The target is a GST C-terminal domain-containing protein from Alphaproteobacteria, possibly one domain of the full protein. Its site is a largely helical surface with adjoining loops, rich in arginine.

Target sequence: MKRLYHWPLDPAGRLVRLVLAEKGEAFELFESTPWAPHPDVAALAYGAVAPALVETLPTGRLFACGTRAICEQMEEIKPAPALLPTDQNERAEARRLWAWVEAGCEEVTDKLLTERVMQWVRRDRQPDSEKLRRGAHALRGRLTFLNGMVEMNGYLAGRTLSLADLCAAAHLSAYDYFGDVEWNAVPDLKTWYARIKSRPSFRPLLSDRIEGTRPVSHYADLDF

Starting minibinder, 64 residues: GSKLRRLERAFAEHAEEFRRFDLDGFEIIGAIGLDRYMEIIEARDRIYVELKLAVRDERRREAA

In silico complex, binder last:
Amino acid sequence: MKRLYHWPLDPAGRLVRLVLAEKGEAFELFESTPWAPHPDVAALAYGAVAPALVETLPTGRLFACGTRAICEQMEEIKPAPALLPTDQNERAEARRLWAWVEAGCEEVTDKLLTERVMQWVRRDRQPDSEKLRRGAHALRGRLTFLNGMVEMNGYLAGRTLSLADLCAAAHLSAYDYFGDVEWNAVPDLKTWYARIKSRPSFRPLLSDRIEGTRPVSHYADLDF
Amino acid sequence: GSKLRRLERAFAEHAEEFRRFDLDGFEIIGAIGLDRYMEIIEARDRIYVELKLAVRDERRREAA
């Protein structure tokens, strides 16, 4: 049984959960938050951080941490269903867009999602309104680019679902929990998200509830 | 073209089919099974992707 150390609204952890579910892999979840990391994670390897995936086998240990290591390992261990195109050039584009999504959403996660967590989950300090404003602005820029990409082909990296799509959906789902995604401004992206959201792999993400919070009313609605 | 109009009708018919089955999120899986559910959403996605490609091809022809 694979063990995944994650926090339910961490976009990186959400990508891993989607990949494992799309692959039909059984796994058990262990919570590790940025403010209270699970002690097992530091014990797994030098520099290990969540998301961290572990499986103990009679022959040894399978271990990977971080979205890149985990998702690429899953493509090798369980090649079907494929989450990267078989064509070499299409596969390179999917990886490029996957990296672009992760890098481009870093500011949104740091400024917007982190401040929502401070405001509603931890309540350790007053949220920084300037960070919220900057994060919301950065998110609008990301949404505009993503909408244009899916408008062209129906998926980010072409004609089929890939790691780039799952990565974007994982991030957007965390932002959407707090109602931060302006879906009506990006109709093609909204339709794309509804398609991804309706996949059985997405059901556990839509069921997540964080103590002391309430998701936006449309969060779990497949016809939002 | 005629391909574009056919795909637009197919997409509209798919959305109407969902409403006729009274689909309510994931709950329908209990009624029709996971395999049938996956068939339906994968068909929807194929039609949608074909529609997007047809629209893009039409725009390219008009721009040329």
């Amino acid at each position: 049984m694979k063990r995944l150390y994650h926090w339910p609204l961490d976009p990186a952890g959400r990508l891993v959960r989607l990949v494992l579910a799309e692959k039909g892999e059984a796994f058990e979840l262990f919570e590790s938050t940025p403010w209270a990391p699970h002690p097992d994670v530091a014990a797994l390897a030098y520099g290990a951080v969540a998301p961290a995936l572990v499986e103990t086998l009679p022959t040894g240990r399978l271990f990977a941490c971080g979205t890149r290591a985990i998702c690429e390992q899953m493509e090798e261990i369980k090649p079907a269903p494929a989450l990267l195109p078989t064509d070499q050039n299409e596969r390179a584009e999917a990886r490029r867009l996957w990296a672009w999504v992760e890098a481009g959403c870093e500011e949104v996660t740091d400024k917007l999602l982190t401040e929502r967590v401070m405001q509603w989950v931890r309540r350790d300090r007053q949220p920084d309104s300037e960070k919220l404003r900057r994060g919301a602005h950065a998110l609008r820029g990301r949404l505009t680019f993503l909408n244009g990409m899916v408008e062209m082909n129906g998926y980010l990296a072409g004609r089929t679902l890939s790691l780039a799509d799952l990565c974007a959906a994982a991030h957007l789902s965390a932002y959407d929990y707090f109602g931060d995604v302006e879906w009506n401004a990006v109709p093609d992206l909204k339709t794309w998200y509804a398609r991804i959201k309706s996949r059985p792999s997405f059901r556990p993400l839509l069921s997540d509830r964080i103590e002391g919070t309430r998701p936006v009313s449309h969060y779990a609605d497949l016809d939002f | 073209g005629s391909k574009l109009r056919r795909l637009e009708r197919a997409f509209a018919e798919h959305a109407e089919e969902f409403r006729r089955f009274d689909l309510d999120g994931f709950e329908i899986i209990g009624a029709i099974g996971l395999d049938r559910y996956m068939e339906i959403i994968e068909a929807r996605d194929r039609i949608y992707v074909e529609l997007k490609l047809a629209v893009r091809d039409e725009r390219r022809r008009e721009a040329a």

All structures and effects on binding here are computed predictions, not measurements.

The starting binder works mainly through helix 2. Its L34, Y37 and M38 gather around target P200, and its V49 rests against target Y155 and R159. Binder D45 and K52 form salt bridges with target R195 and D188, respectively. Helix 1 contributes F26.

## Mutant 1: M38Y+R44T

If the binder undergoes M38Y+R44T, its complex is predicted to form far less readily. In the baseline, M38 lies against target P200, and R44 hydrogen-bonds to target S198 and the R195 backbone. The mutant cannot be placed reliably. A rigid ring may fit poorly beside the proline, or threonine may be too short to keep the hydrogen bonds.

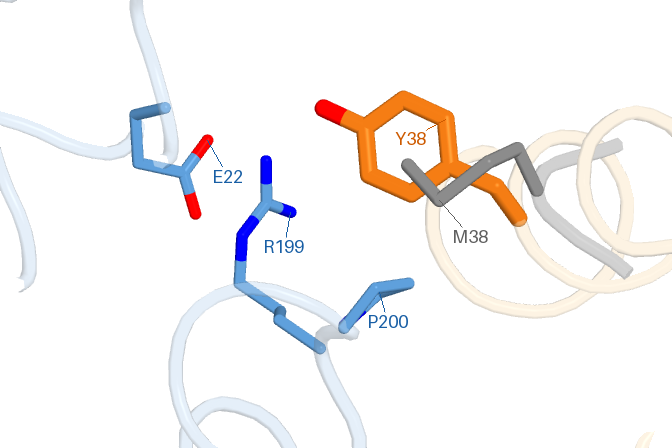
M38Y laid onto the baseline pose near target E22, R199 and P200, with the old side chain gray, the new one orange and target residues blue. Each close-up shows one of several predicted models, with close polar atoms joined by dashes; the text follows the consensus of the predictions, so the two can differ.

## Mutant 2: M38D+K52N

M38D+K52N seems to diminish predicted affinity sharply. No dependable pose emerges, but aspartate would put a charge beside nonpolar target P200, and neutral asparagine cannot keep the salt bridge to target D188. Either could be costly, and the starting design remains the baseline.

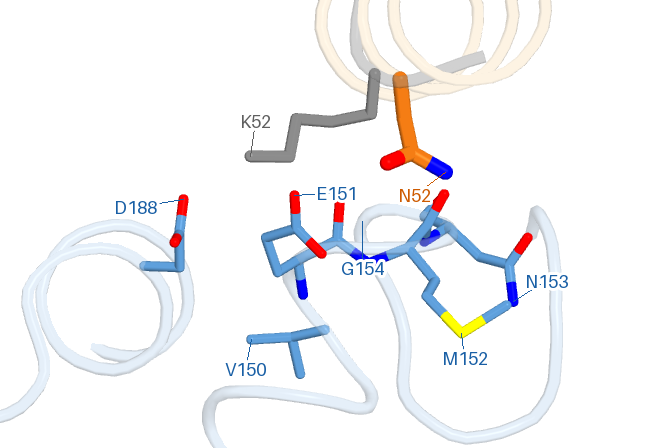
K52N laid onto the baseline pose, with target residues including E151 and D188.

## Mutant 3: D22M+D24A

The binder with D22M+D24A is a far stronger predicted hit than the baseline, and replaces it. Neither helix 1 aspartate has a steady target contact. M22 now lies against target R195 and S198, while A24 still has no partner.

The pose also shifts. Binder R19 gains a salt bridge to target D223, binder L23 meets target L222 and D223, and binder F26 leaves target S198, R199 and L222. Methionine packing plausibly helps, though removing two negative charges may also matter.

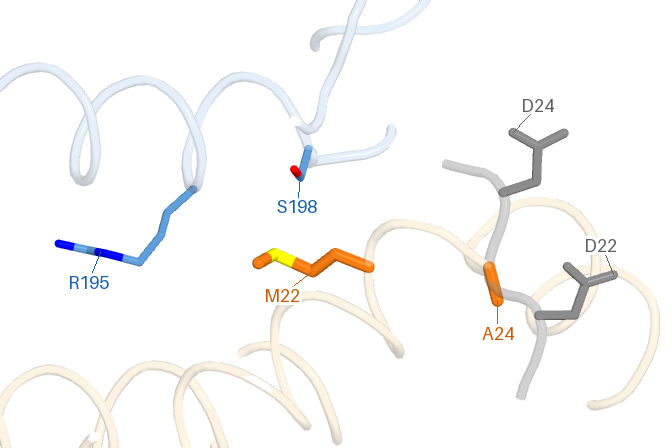
D22M+D24A with target R195 and S198, the old binder laid onto the new pose.

## Mutant 4: R19T+L53E

For R19T+L53E, the computed call is far worse, and the pose is uncertain. Threonine cannot supply the charge that R19 offers target D223. On helix 2, glutamate replaces a leucine lying against target N153 and R159. Any attraction to that arginine apparently fails to offset the losses.

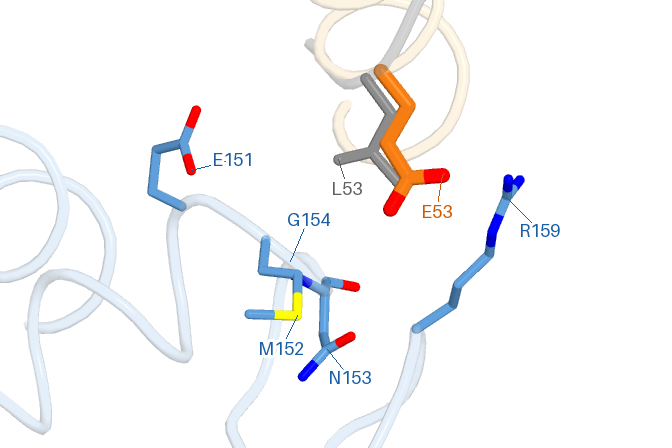
L53E laid onto the baseline pose, with target residues including N153 and R159.

## Mutant 5: R19H+G25W

In the R19H+G25W mutant, modelled recognition of the target is far poorer. H19 still reaches target D223, but a hydrogen bond replaces the salt bridge. W25 leans on target R203, which glycine only grazes. Binder L23 loses target D223 and binder I29 loses target P200, so the bulky indole may unsettle helix 1, alongside any cost of the lost charge.

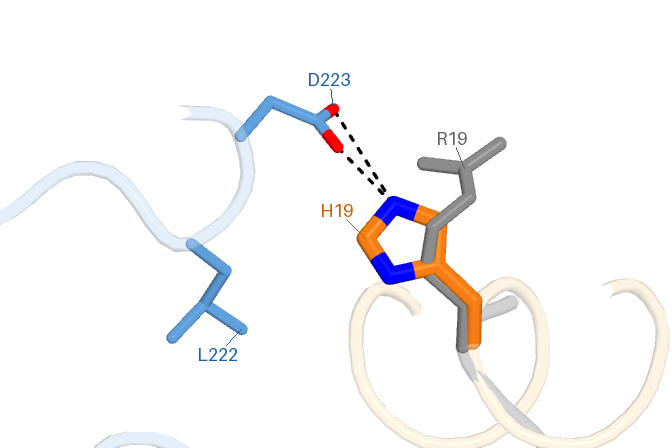
R19H beside target L222 and D223.

## Mutant 6: F18Q+Y37F

With F18Q+Y37F, the complex is expected to form much less readily. F18 rests on target R195, which Q18 hardly reaches. F37 keeps the ring contact with target P200, yet binder L34 and M38 lose theirs. New contacts from binder M22, L23 and F26 apparently do not compensate, and neither change can be blamed alone.

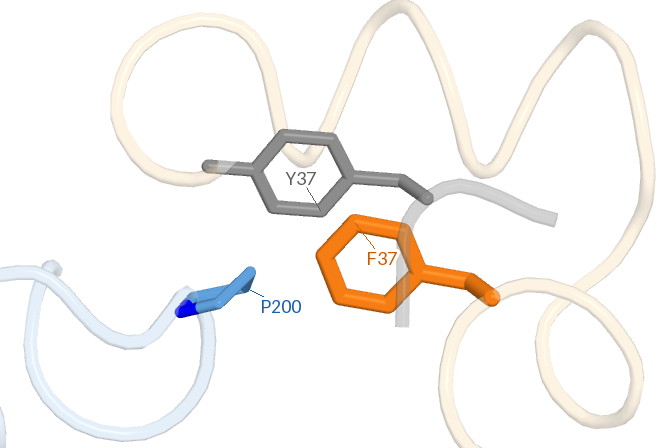
Y37F beside target P200.

## Mutant 7: L23F+F26Y

L23F+F26Y appears to reduce computed affinity greatly. L23 touches both target L222 and D223, whereas F23 keeps only D223. Y26 makes fuller contact with target R203 than F26 does. Branched leucine may fit that target loop better than a flat ring, although these small differences hardly explain so large a drop.

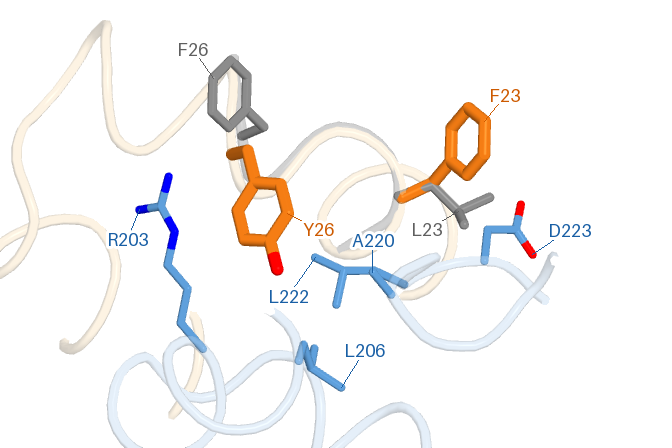
L23F+F26Y near target R203, L222 and D223, the old binder laid onto the new pose.

## Mutant 8: V49A

The V49A binder is a much weaker predicted hit than the baseline. V49, on helix 2, sits against target Y155 and R159, and the mutant has no trustworthy pose. Alanine is probably too small to fill that space. As a lone change, this points directly to the importance of the valine.

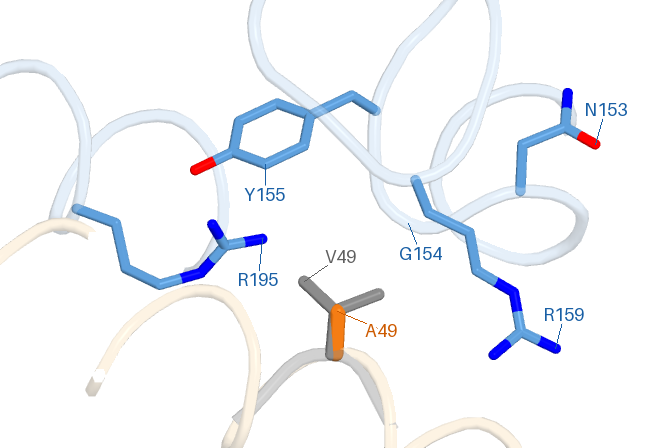
V49A laid onto the baseline pose near target Y155, R159 and R195.

## Mutant 9: F26E+Y48F

For F26E+Y48F, the computed call is no real difference. E26 turns a glancing contact with target R203 into a salt bridge. F48 keeps the tyrosine's contact with target R195 and adds target T191. The extra contacts bring no net gain, so the pair is not carried forward.

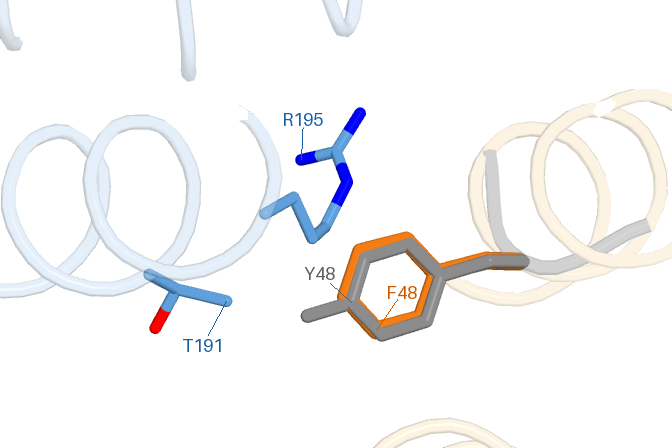
Y48F beside target T191 and R195.

## Mutant 10: F26E+E50D

In the F26E+E50D mutant, predicted recognition is better, and both changes enter the baseline. Here E26, like F26, only brushes target R203. On helix 2, D50 forms a salt bridge with target R159, which E50 scarcely touches. The shorter acid may position its carboxylate better, but it is not tested alone.

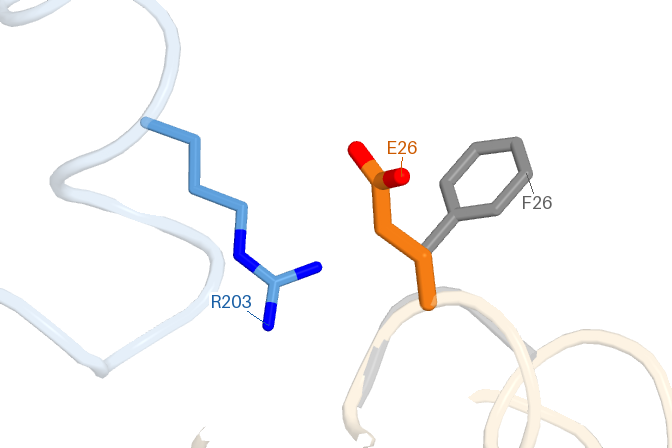
F26E beside target R203.

## Mutant 11: G25Q+V49H

If the binder takes on G25Q+V49H, the complex is predicted to form far less readily. In the baseline, G25 skims target R203 and V49 nestles against target Y155 and R159. The mutant's placement is unresolved. Larger, more polar histidine may not suit the valine's space, though glutamine could also interfere.

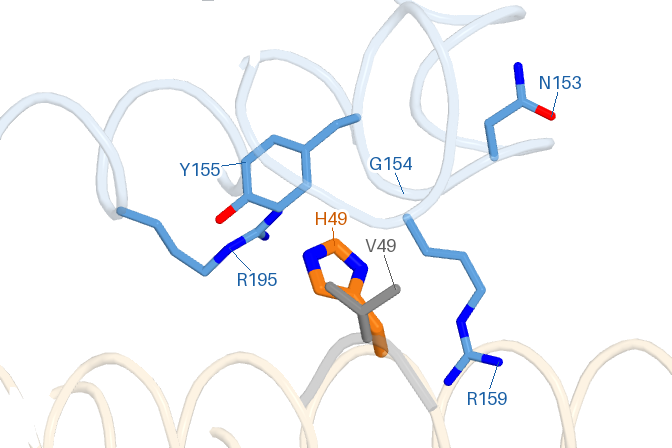
V49H with target residues including Y155, R159 and R195.

## Mutant 12: R19M+Y37W

R19M+Y37W seems to lower modelled affinity steeply. M19 lies along target L222 and D223 but cannot form the arginine's salt bridge. W37, like Y37, contacts target P200. Losing the charge pair is a likely cause, and the larger ring may add to it.

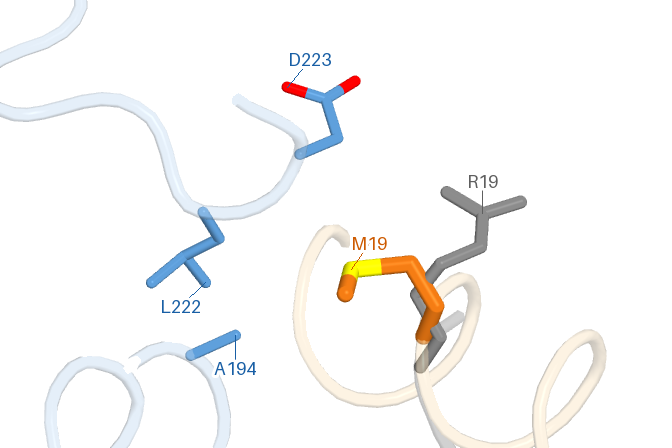
R19M beside target A194, L222 and D223.

## Mutant 13: M22R

The binder with M22R is a stronger predicted hit and becomes the baseline. R22 preserves methionine's packing against target R195 and S198 and adds a hydrogen bond to S198. Arginine's long stem and polar tip seem to suit this spot, despite the nearby positive charge.

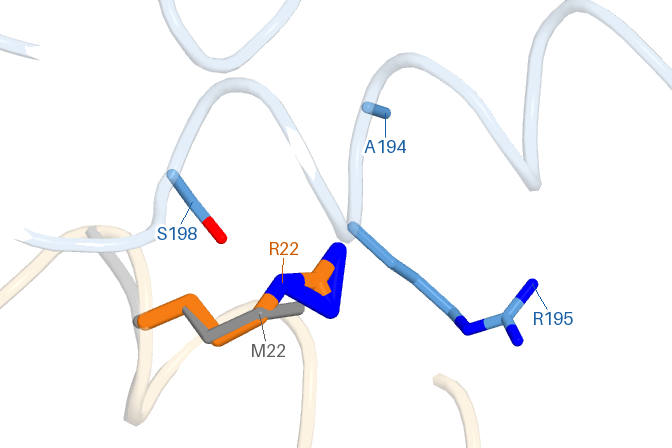
M22R beside target A194, R195 and S198.

## Mutant 14: M38E+E42Y

For M38E+E42Y, the computed call is far worse. E38 still touches target P200, but brings a charge to a nonpolar contact. Y42 removes the close approach of binder E42 to the like-charged target E22, yet trades a salt bridge with target R199 for simple packing. Either cost could outweigh the relieved repulsion.

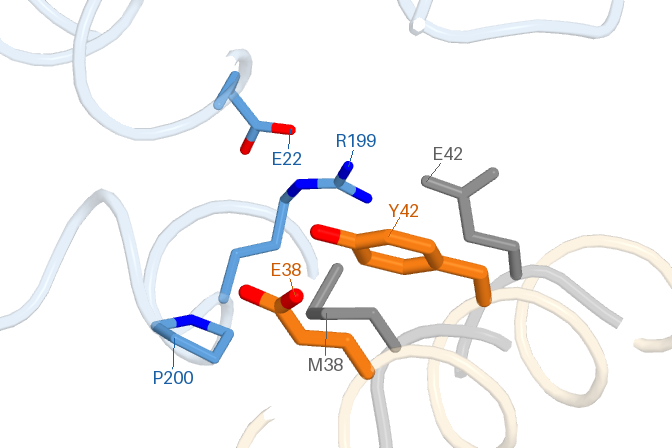
M38E+E42Y beside target E22, R199 and P200.

## Mutant 15: Y48F+K52F

In the Y48F+K52F mutant, predicted recognition is about the same. F48 again touches target T191 as well as R195. F52 gives up the salt bridge to target D188 and spreads across target V150, E151, G154 and D188. Broader packing may balance the lost charge pair. The baseline stays.

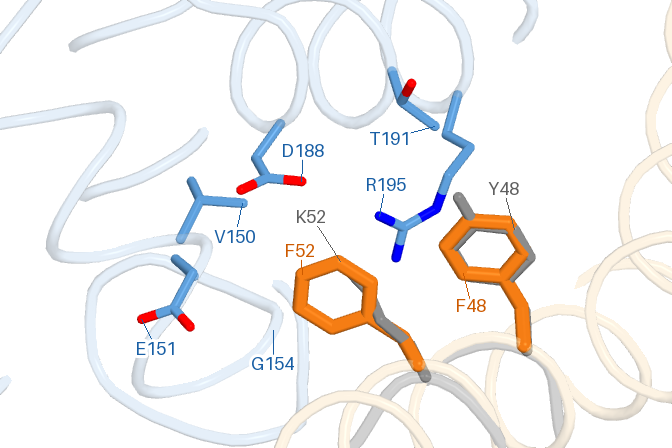
Y48F+K52F with target V150, E151, G154, D188, T191 and R195.

## Mutant 16: R44M

With R44M, the complex is expected to form about as readily. Although R44 makes hydrogen bonds in the starting pose, it has no steady target contact in the present baseline, and neither does M44. That probably explains the indifference, and the change is not kept.

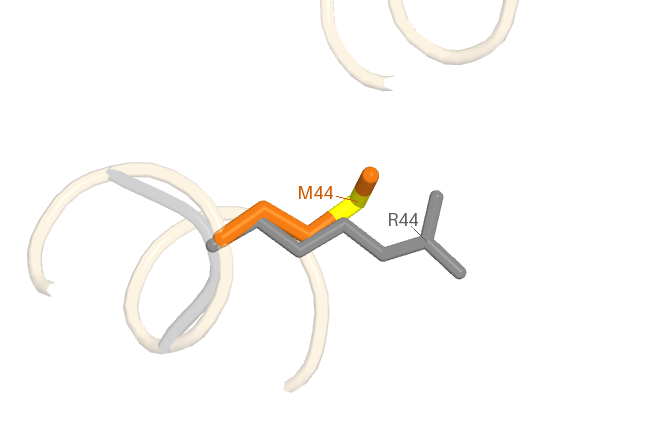
R44M, with no target residue close enough to be drawn.

## Best design and what the target favors

The best design is mutant 13, which carries D22R+D24A+F26E+E50D relative to the start and is predicted to bind far better. Its interface is modelled with confidence and includes a salt bridge from binder E26 to target R203.

Final sequence: GSKLRRLERAFAEHAEEFRRFRLAGEEIIGAIGLDRYMEIIEARDRIYVDLKLAVRDERRREAA

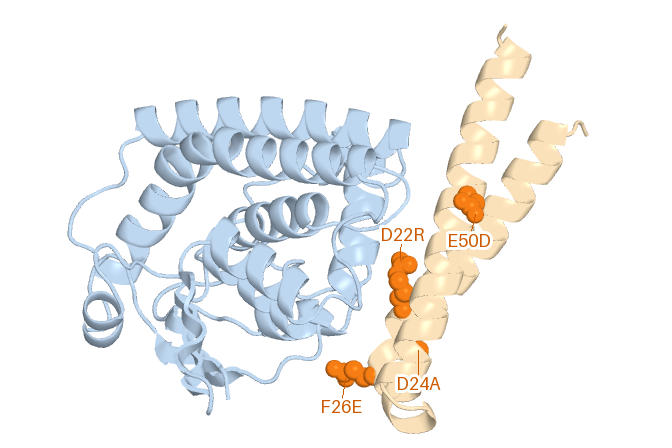
The whole final complex, with the target pale blue, the binder pale orange and side chains that differ from the start as orange spheres.

The predictions favor a binder that engages with both helices. On helix 1, they favor arginine at 19 to pair with target D223, and arginine at 22 to pack against and hydrogen-bond to target S198. Nonpolar F18 and L23 cover target R195 and L222, respectively.

On helix 2, they favor valine at 49 against target Y155 and R159, with L34, Y37 and M38 forming an uncharged cluster around target P200. Binder acids E42, D45 and D50 face target R199, R195 and R159, respectively, though their separate contributions are untested. Methionine at 44 is tolerated, as are phenylalanines at 48 and 52 together.

The clearest thing to avoid is shrinking binder V49 to alanine. On the evidence of paired changes only, the predictions also disfavor removing the charge at binder position 19, putting an acid or tyrosine at 38, and adding bulk at 23 or 25.